User: The target is an HPt domain-containing protein from Gammaproteobacteria: MRTFDLTAALGDRANQPEISRLLVAQLMTSNNEDTRKLRRAQEREQTQELNELAHRLAGMASLIHAHAVERACHQLEIACGESSVRKLADAVDDLVTALGELQCELHDWMTMTAPQGTAKS

The starting nanobody, numbered sequentially along its chain, is: QVQLQESGGGLVQAGGSLRLSCAASGRTSSIKVLAWFRQTPGKEREFVAAIFRSGRRRLYADSVKGRLTISRGNAKNTVSLQMNVLKPDDTAVYYCAALTIFDSGVYIYWGQGTQVTVSS

The two are predicted to dock like this:
């Protein structure tokens, strides 16, 4: 069982592999960008930016039933409200770890379902 | 909702060029991917090219790589497909598609399509 569910997001359209591949490609791209943004905001101590990122990521995670990511996002939102540098750092690390695990699963899905000869940018 | 309008289709000789455009309107801030698909009668829609809002990444089907180029248009929320060295096999109805993500879900919007015919 994968840690995400494309049918939750797409319904019957998940049976159309080109549509599913577009969604997974978008998710992989946005996860890479969001991981970089999380680390940058952490380094710059931008708590409001971390909170906004966590909120957006929780929405994405909910759409695809990525429960570990969703839980990590909620913990980061809580940590942003508590003014604890240690708890904030731990929550960011946990979220980045959960995103990394999701990214591996998305990559595996893309590899297992890719049509032969799909070009990369 | 998102509405898509294709333009630029027509008849062209093999080896020729054509440029398709797609303009998006409505709730365009939700669009994450703009893509081109094509369809010949009796077959399922085939992926051609996509351009991603974040990362500026582009993706192409192998059958068109090197001949077709997807790009952002000059107008906001416009995408173009430059089609060079056209072959009769490129004859199809070309559809613009938008992948959108809202808090409520993921949606795909399609244009009505534009016919491209490549003669020998």
């Amino acid at each position: 069982m994968r840690t995400f569910d494309l049918t939750a997001a797409l319904g019957d359209r998940a049976n159309q592999p080109e549509i599913s591949r577009l969604l997974v490609a978008q998710l992989m791209t946005s996860n890479n960008e969001d991981t970089r943004k999380l680390r940058r905001a952490q380094e710059r101590e931008q708590t409001q930016e971390l909170n906004e990122l966590a909120h957006r990521l929780a929405g994405m995670a909910s759409l695809i039933h990525a429960h570990a990511v969703e839980r990590a996002c909620h913990q980061l939102e809580i940590a942003c409200g508590e003014s604890s540098v240690r708890k904030l750092a731990d929550a960011v690390d946990d979220l980045v770890t959960a995103l990394g695990e999701l990214q591996c699963e998305l990559h595996d899905w893309m590899t297992m379902t890719a049509p032969q000869g799909t070009a990369k940018s | 909702q998102v509405q898509l309008q294709e333009s630029g289709g027509g008849l062209v000789q093999a080896g020729g060029s054509l440029r398709l455009s797609c303009a998006a309107s409505g709730r365009t801030s939700s669009i994450k991917v703009l893509a081109w698909f094509r369809q010949t009668p009796g077959k399922e829609r085939e992926f051609v090219a996509a351009i991603f809002r974040s990362g500026r990444r582009r993706l192409y089907a192998d059958s068109v790589k090197g001949r077709l180029t997807i790009s952002r248009g000059n107008a906001k929320n416009t995408v173009s497909l430059q089609m060079n060295v056209l072959k009769p096999d490129d004859t199809a109805v070309y559809y613009c598609a938008a992948l959108t993500i809202f808090d409520s879900g993921v949606y795909i919007y399609w244009g009505q399509g534009t016919q491209v015919t490549v003669s020998s």

All structures and binding effects here are computed predictions, not experimental measurements.

The first round changes the binder's Ser54 to Glu, in CDR2, where the serine hydrogen-bonds to target Glu33. What does this do to the strength of the complex?

Advisor: It is predicted to strengthen it, so Glu54 enters the working design. The glutamate gives up that hydrogen bond and rests against target Ser30. Its longer reach may help, though the contacts do not explain why an acid is favored so near target Glu33.

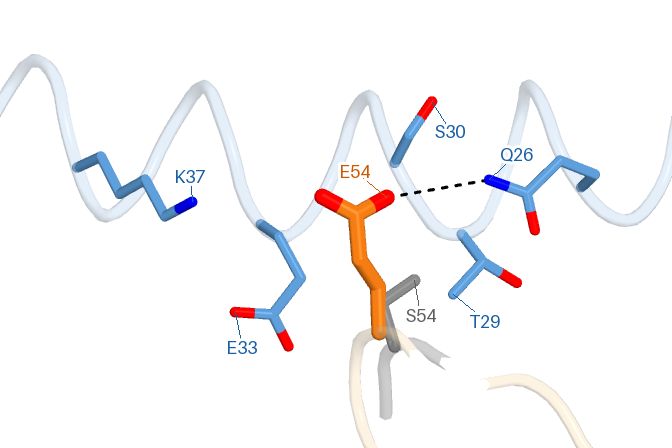
Ser54 to Glu, with the old side chain gray, the new one orange, and target Gln26, Thr29, Ser30, Glu33 and Lys37 blue. In every panel, a dashed line is a polar contact in that particular model; a bond that most other predictions lack is treated as absent in the text.

User: Next come Gly55 to Ile in CDR2 and Tyr107 to Trp in CDR3. The old residues only graze target Glu33 and Arg13, respectively. Say what this does to the interaction.

Advisor: It loosens the modelled interaction greatly, and both mutations are dropped. No reliable bound arrangement emerges, so there are no contacts to show which is responsible.

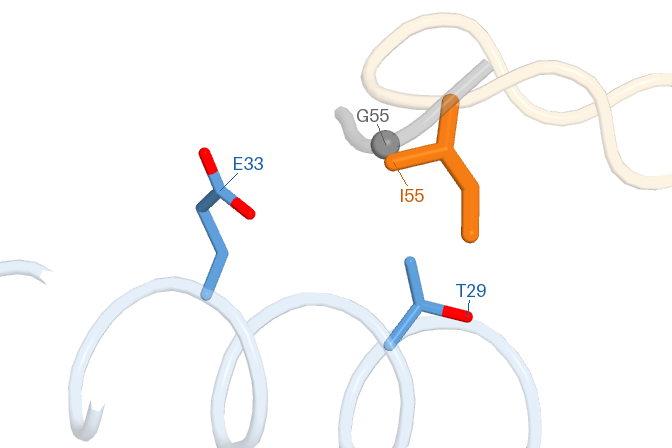
Gly55 to Ile, with target Thr29 and Glu33.

User: Now Tyr107 to Trp is paired with Leu59 to Arg, in CDR2, where the leucine brushes target Ala25. Keep or toss, binding-wise?

Advisor: Toss; predicted binding worsens. Arg59 lands near target Arg21, Trp107 only skims target Arg13, and binder Trp110 loses its contact with target Ile19. Repulsion between the neighboring arginines is a plausible cause, but the tryptophan mutation may contribute.

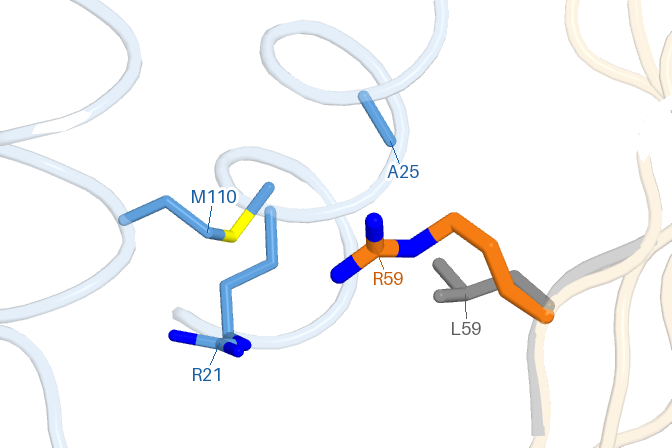
Leu59 to Arg, with target Arg21, Ala25 and Met110.

User: Judge Arg57 to Glu with Ile108 to Val. Arg57 in CDR2 lies against target Thr29, and Ile108 in CDR3 against target Ile19. Does binding drop?

Advisor: Yes, it is predicted to drop, so the working design stands. Glu57 hardly reaches target Thr29 and Asn32, while Val108 still meets Ile19 with a smaller hydrophobic surface. Thinner packing at either site could account for the loss.

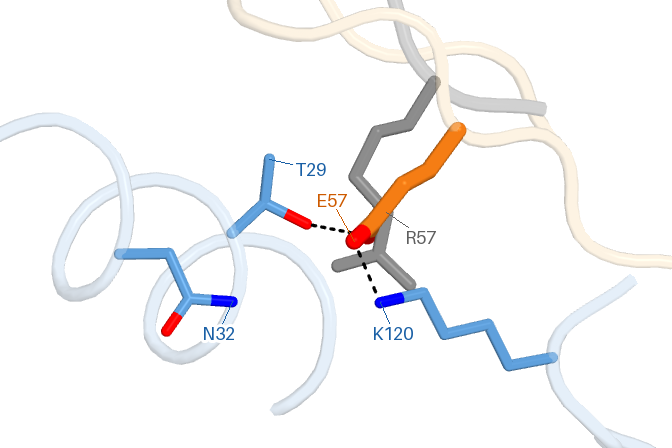
Arg57 to Glu, with target Thr29, Asn32 and Lys120.

User: Gly105 in CDR3 makes glancing contact with target Leu63. What does Gly105 to Asp do to the strength of the complex?

Advisor: It weakens the computed complex, and the glycine stays. Asp105 remains at the fringe of Leu63, although binder Val106 gains contact with that leucine. A charge beside a hydrophobic residue may be costly, or the loop may need glycine's flexibility.

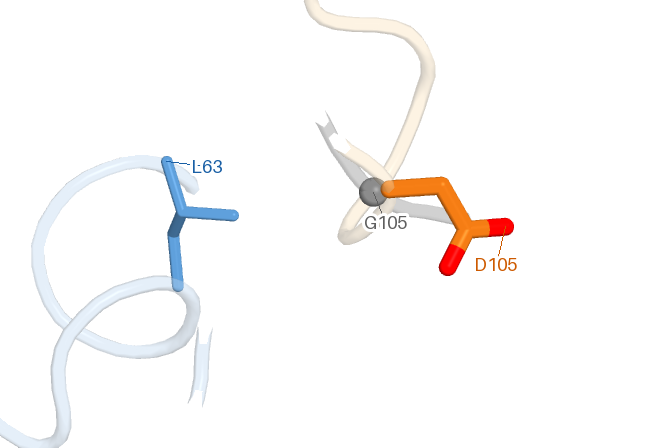
Gly105 to Asp, with target Leu63.

User: Take Gly55 to Gln with Phe102 to Gln. Gly55 lightly touches target Glu33, and Phe102 in CDR3 grazes target Leu63. What happens to the interaction?

Advisor: It is predicted to tighten, and both mutations join the working design. Gln55 hydrogen-bonds to Glu33, while Gln102 stays marginal to Leu63. An amide donating to a carboxylate is an appealing explanation, though neither mutation is tested alone.

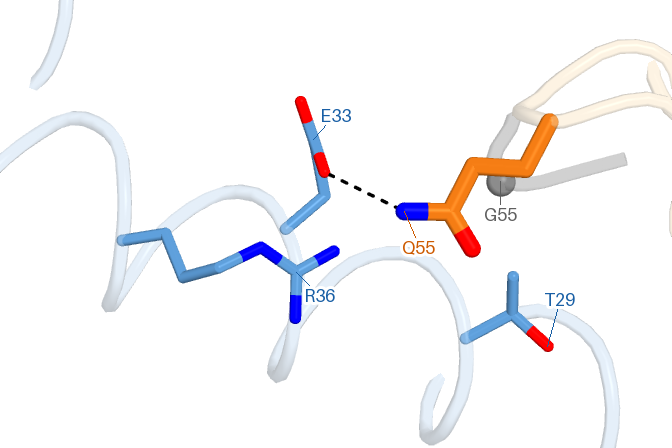
Gly55 to Gln, with target Thr29, Glu33 and Arg36.

User: In CDR3, Asp103 skims target Leu63, and Val106 nestles against target Leu10 and Leu23. Asp103 to Phe with Val106 to Met: keep or toss?

Advisor: Toss; expected binding worsens sharply, and the binder cannot be placed with confidence. Methionine may be too long for the space valine fills, but replacing the aspartate could also upset the loop.

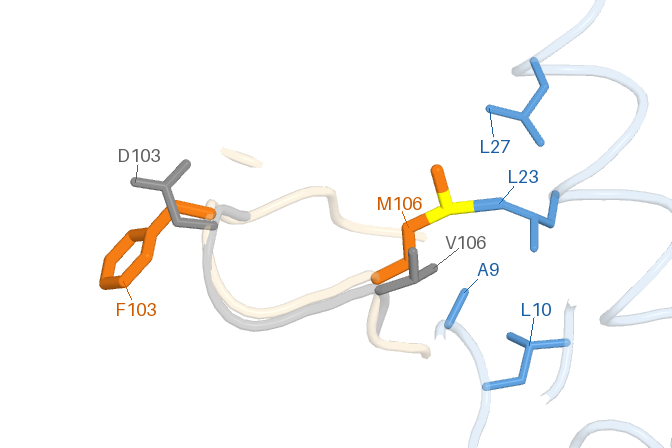
Val106 to Met and Asp103 to Phe, with target Ala9, Leu10, Leu23 and Leu27.

User: Judge Leu34 to Arg with Tyr107 to Asp. Neither Leu34, in CDR1, nor Tyr107 has a consistent target contact in the working design. Does binding drop?

Advisor: No, predicted binding holds about steady, and the pair is not carried forward. Asp107 forms a salt bridge with target Arg13, and binder Leu99 trades target Gln26 for Leu22. The bridge may be worth little, or Arg34 may cancel its benefit.

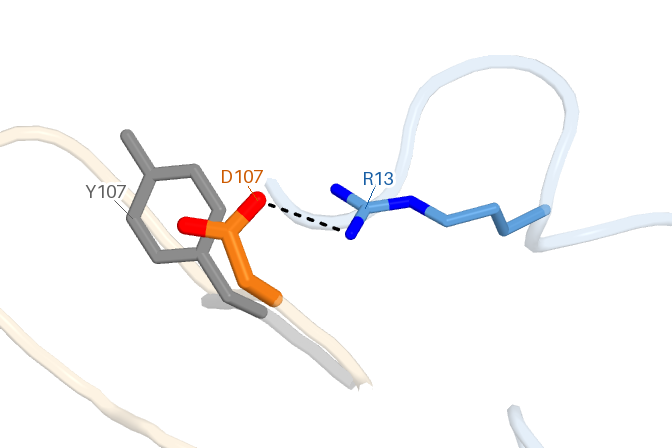
Tyr107 to Asp, with target Arg13.

User: Binder Arg57 now hydrogen-bonds to target Thr29, and Ile108 leans on target Ile19. What do Arg57 to Asn and Ile108 to Leu do to the complex?

Advisor: They strengthen it in the prediction, and both are kept. Asn57 only brushes Thr29, but Leu108 meets target Glu18 as well as Ile19. Binder Phe52 and Gln55 settle against Thr29, and Leu99 moves from target Gln26 to Leu22. Binder Glu54 and Trp110 let go of target Ser30 and Ile19, respectively. Leucine's different branching may suit this helix, though the credit cannot be divided.

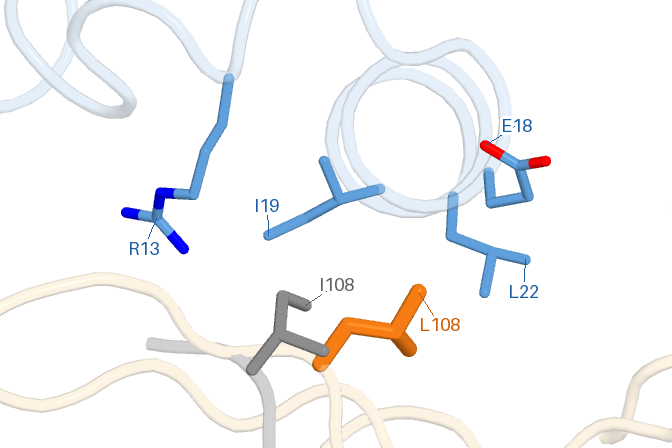
Ile108 to Leu, with target Arg13, Glu18, Ile19 and Leu22.

User: Phe52 in CDR2 covers target Ala25, Gln26 and Thr29, while Leu99 in CDR3 sits among target Ile19, Leu22 and Leu23. Say what Phe52 to Met with Leu99 to Phe does to the interaction.

Advisor: It loosens the modelled interaction severely, so neither is adopted. Phe99 retains the same partners, but Met52 misses Thr29 and the binder shifts. Its Ala35, Phe37 and Val106 lose target Leu22, Glu18 and Ile19, respectively. A ring at 99 may wedge the surfaces apart, and losing the ring at 52 may remove support.

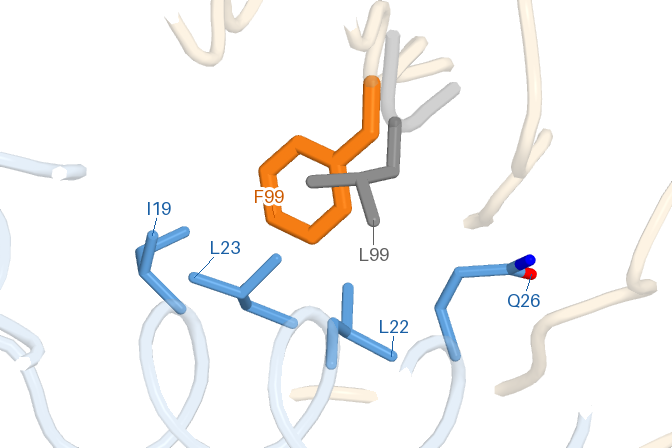
Leu99 to Phe, with target Ile19, Leu22, Leu23 and Gln26.

User: Binder Leu108 contacts target Glu18 and Ile19. Leu108 to Val on its own: keep or toss?

Advisor: Toss; computed binding is far worse. Val108 holds Ile19 but loses Glu18, and the binder changes position. Its Phe52, Asp62 and Val106 come away from target Thr29, Ala119 and Ile19, respectively, although Trp110 picks up Ile19. Since this mutation stands alone, it suggests that leucine's extra reach helps seat the whole interface.

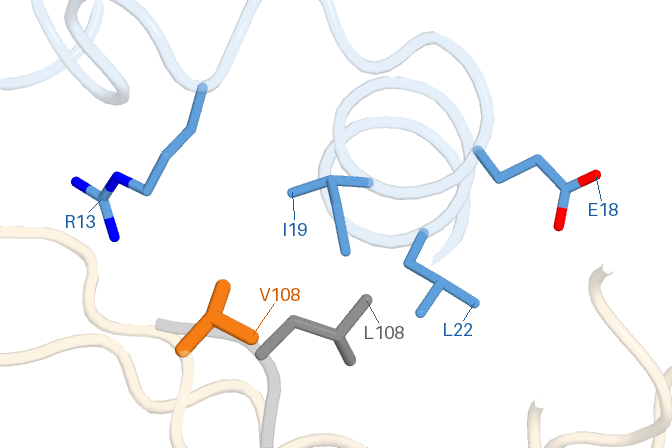
Leu108 to Val, with target Arg13, Glu18, Ile19 and Leu22.

User: Judge Leu99 to Trp, replacing the binder leucine that meets target Ile19, Leu22 and Leu23. Does binding drop?

Advisor: Yes, it is predicted to drop steeply, and Leu99 remains. No dependable pose results. The patch is hydrophobic but probably has too little room for a large ring, which also fits the round containing Phe99.

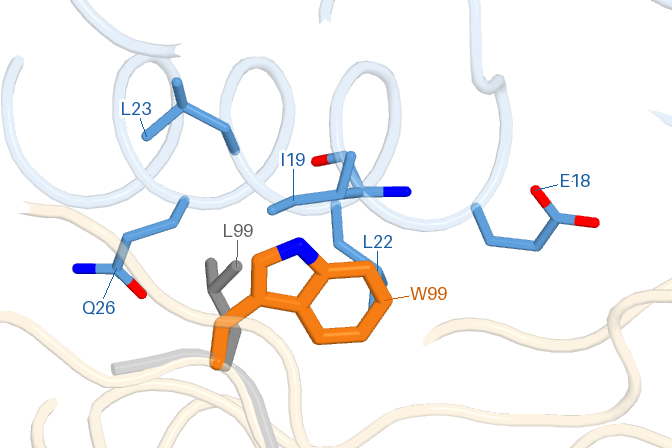
Leu99 to Trp laid onto the earlier design's pose, with target Glu18, Ile19, Leu22, Leu23 and Gln26.

User: Binder Asn57 grazes target Thr29. Val106 touches target Leu10, Ile19, Leu23 and Leu63, and its backbone hydrogen-bonds to target Arg13. What do Asn57 to Arg and Val106 to Tyr do to the complex?

Advisor: They are expected to weaken it greatly, leaving the working design unchanged. The variant has no trustworthy placement. Earlier designs dock with Arg57, so suspicion falls more on tyrosine crowding the hydrophobic cluster.

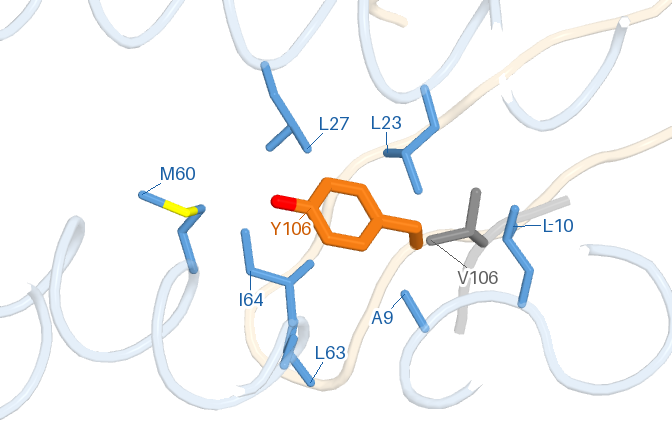
Val106 to Tyr, with target residues including Leu10, Leu23, Leu27, Met60 and Leu63.

User: Binder Phe52 lies across target Ala25, Gln26 and Thr29, while Gln55 touches Thr29 and hydrogen-bonds to target Glu33. Say what Phe52 to Pro with Gln55 to Tyr does to the interaction.

Advisor: It loosens the predicted interaction drastically, and both are discarded. The bound geometry is too uncertain to read. Proline removes the aromatic surface and may distort CDR2, while tyrosine may not fit where the amide does.

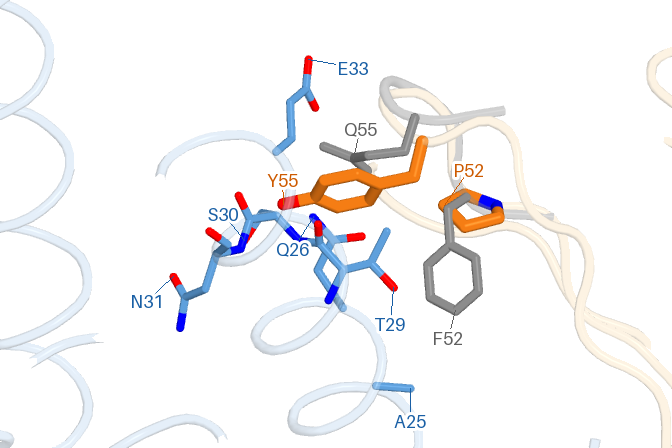
Gln55 to Tyr and Phe52 to Pro laid onto the earlier design's pose, with target residues including Ala25, Gln26, Thr29 and Glu33.

User: Arg53 in CDR2 has no lasting target contact, and Tyr107 now skims target Arg13 and Ile19. Arg53 to Leu with Tyr107 to Asp: keep or toss?

Advisor: Keep both; predicted binding improves. Asp107 again forms a salt bridge with Arg13, while Leu53 finds no steady partner. The same bridge brings no net gain alongside Arg34, so either that arginine masks its value or Leu53 helps in a way the contacts do not show.

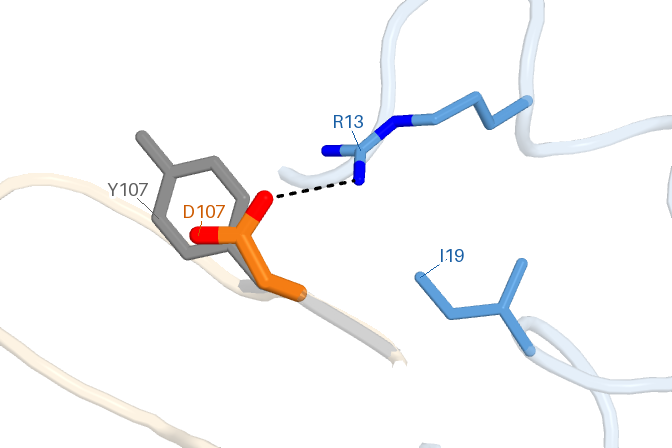
Tyr107 to Asp, with target Arg13 and Ile19.

User: Judge Lys32 to Arg with Val106 to Leu. Lys32 in CDR1 rests on target Gln26. Val106 still meets target Leu10, Ile19, Leu23 and Leu63, with its backbone bonded to Arg13. Does binding drop?

Advisor: Yes, computed binding falls a long way, and neither is kept. No convincing complex emerges. Every larger replacement for Val106 fares badly, suggesting a tight space, but each comes with a second mutation that could share the blame.

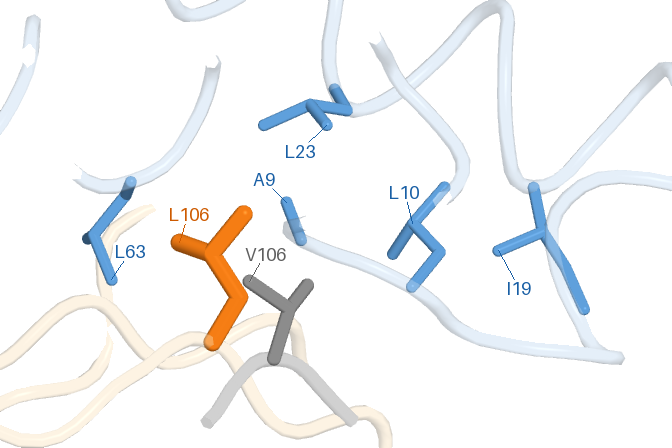
Val106 to Leu, with target Ala9, Leu10, Ile19, Leu23 and Leu63.

User: Which design is best overall, and what does this target want from a binder?

Advisor: The best is the working design from the fifteenth round: QVQLQESGGGLVQAGGSLRLSCAASGRTSSIKVLAWFRQTPGKEREFVAAIFLEQRNRLYADSVKGRLTISRGNAKNTVSLQMNVLKPDDTAVYYCAALTIQDSGVDLYWGQGTQVTVSS

It carries Arg53 to Leu, Ser54 to Glu, Gly55 to Gln, Arg57 to Asn, Phe102 to Gln, Tyr107 to Asp and Ile108 to Leu. It is predicted to bind far better than the start, with a confidently modelled interface.

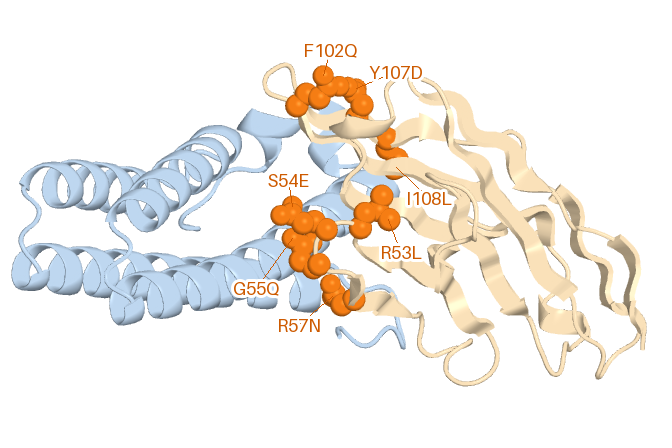
The whole final complex, with the target pale blue, the binder pale orange and side chains that differ from the start as orange spheres.

The predictions favor closely sized aliphatic side chains in CDR3: Leu99 against target Leu22 and Leu23, Val106 among target Leu10, Ile19, Leu23 and Leu63, and Leu108 across target Glu18 and Ile19. Target Arg13 pairs with the binder's backbone at 106 and an acid at 107. Binder Ala35, Phe37 and Trp110 complete the packing around target Glu18 and Leu22.

Farther along that helix, the favored design rests Lys32 and Val33 on target Gln26 and spreads aromatic Phe52 over target Ala25, Gln26 and Thr29. Polar Gln55 lies against target Thr29, Ser30 and Glu33, though its earlier hydrogen bond is not seen in the final model. Glutamate is preferred to serine at binder position 54.

The clearest things the predictions disfavor in the binder are tryptophan at 99, valine at 108 and aspartate at 105. Paired mutations also argue, less firmly, against enlarging Val106, removing the ring at 52, placing bulky hydrophobic residues at 55, or putting a positive charge at 59 beside target Arg21.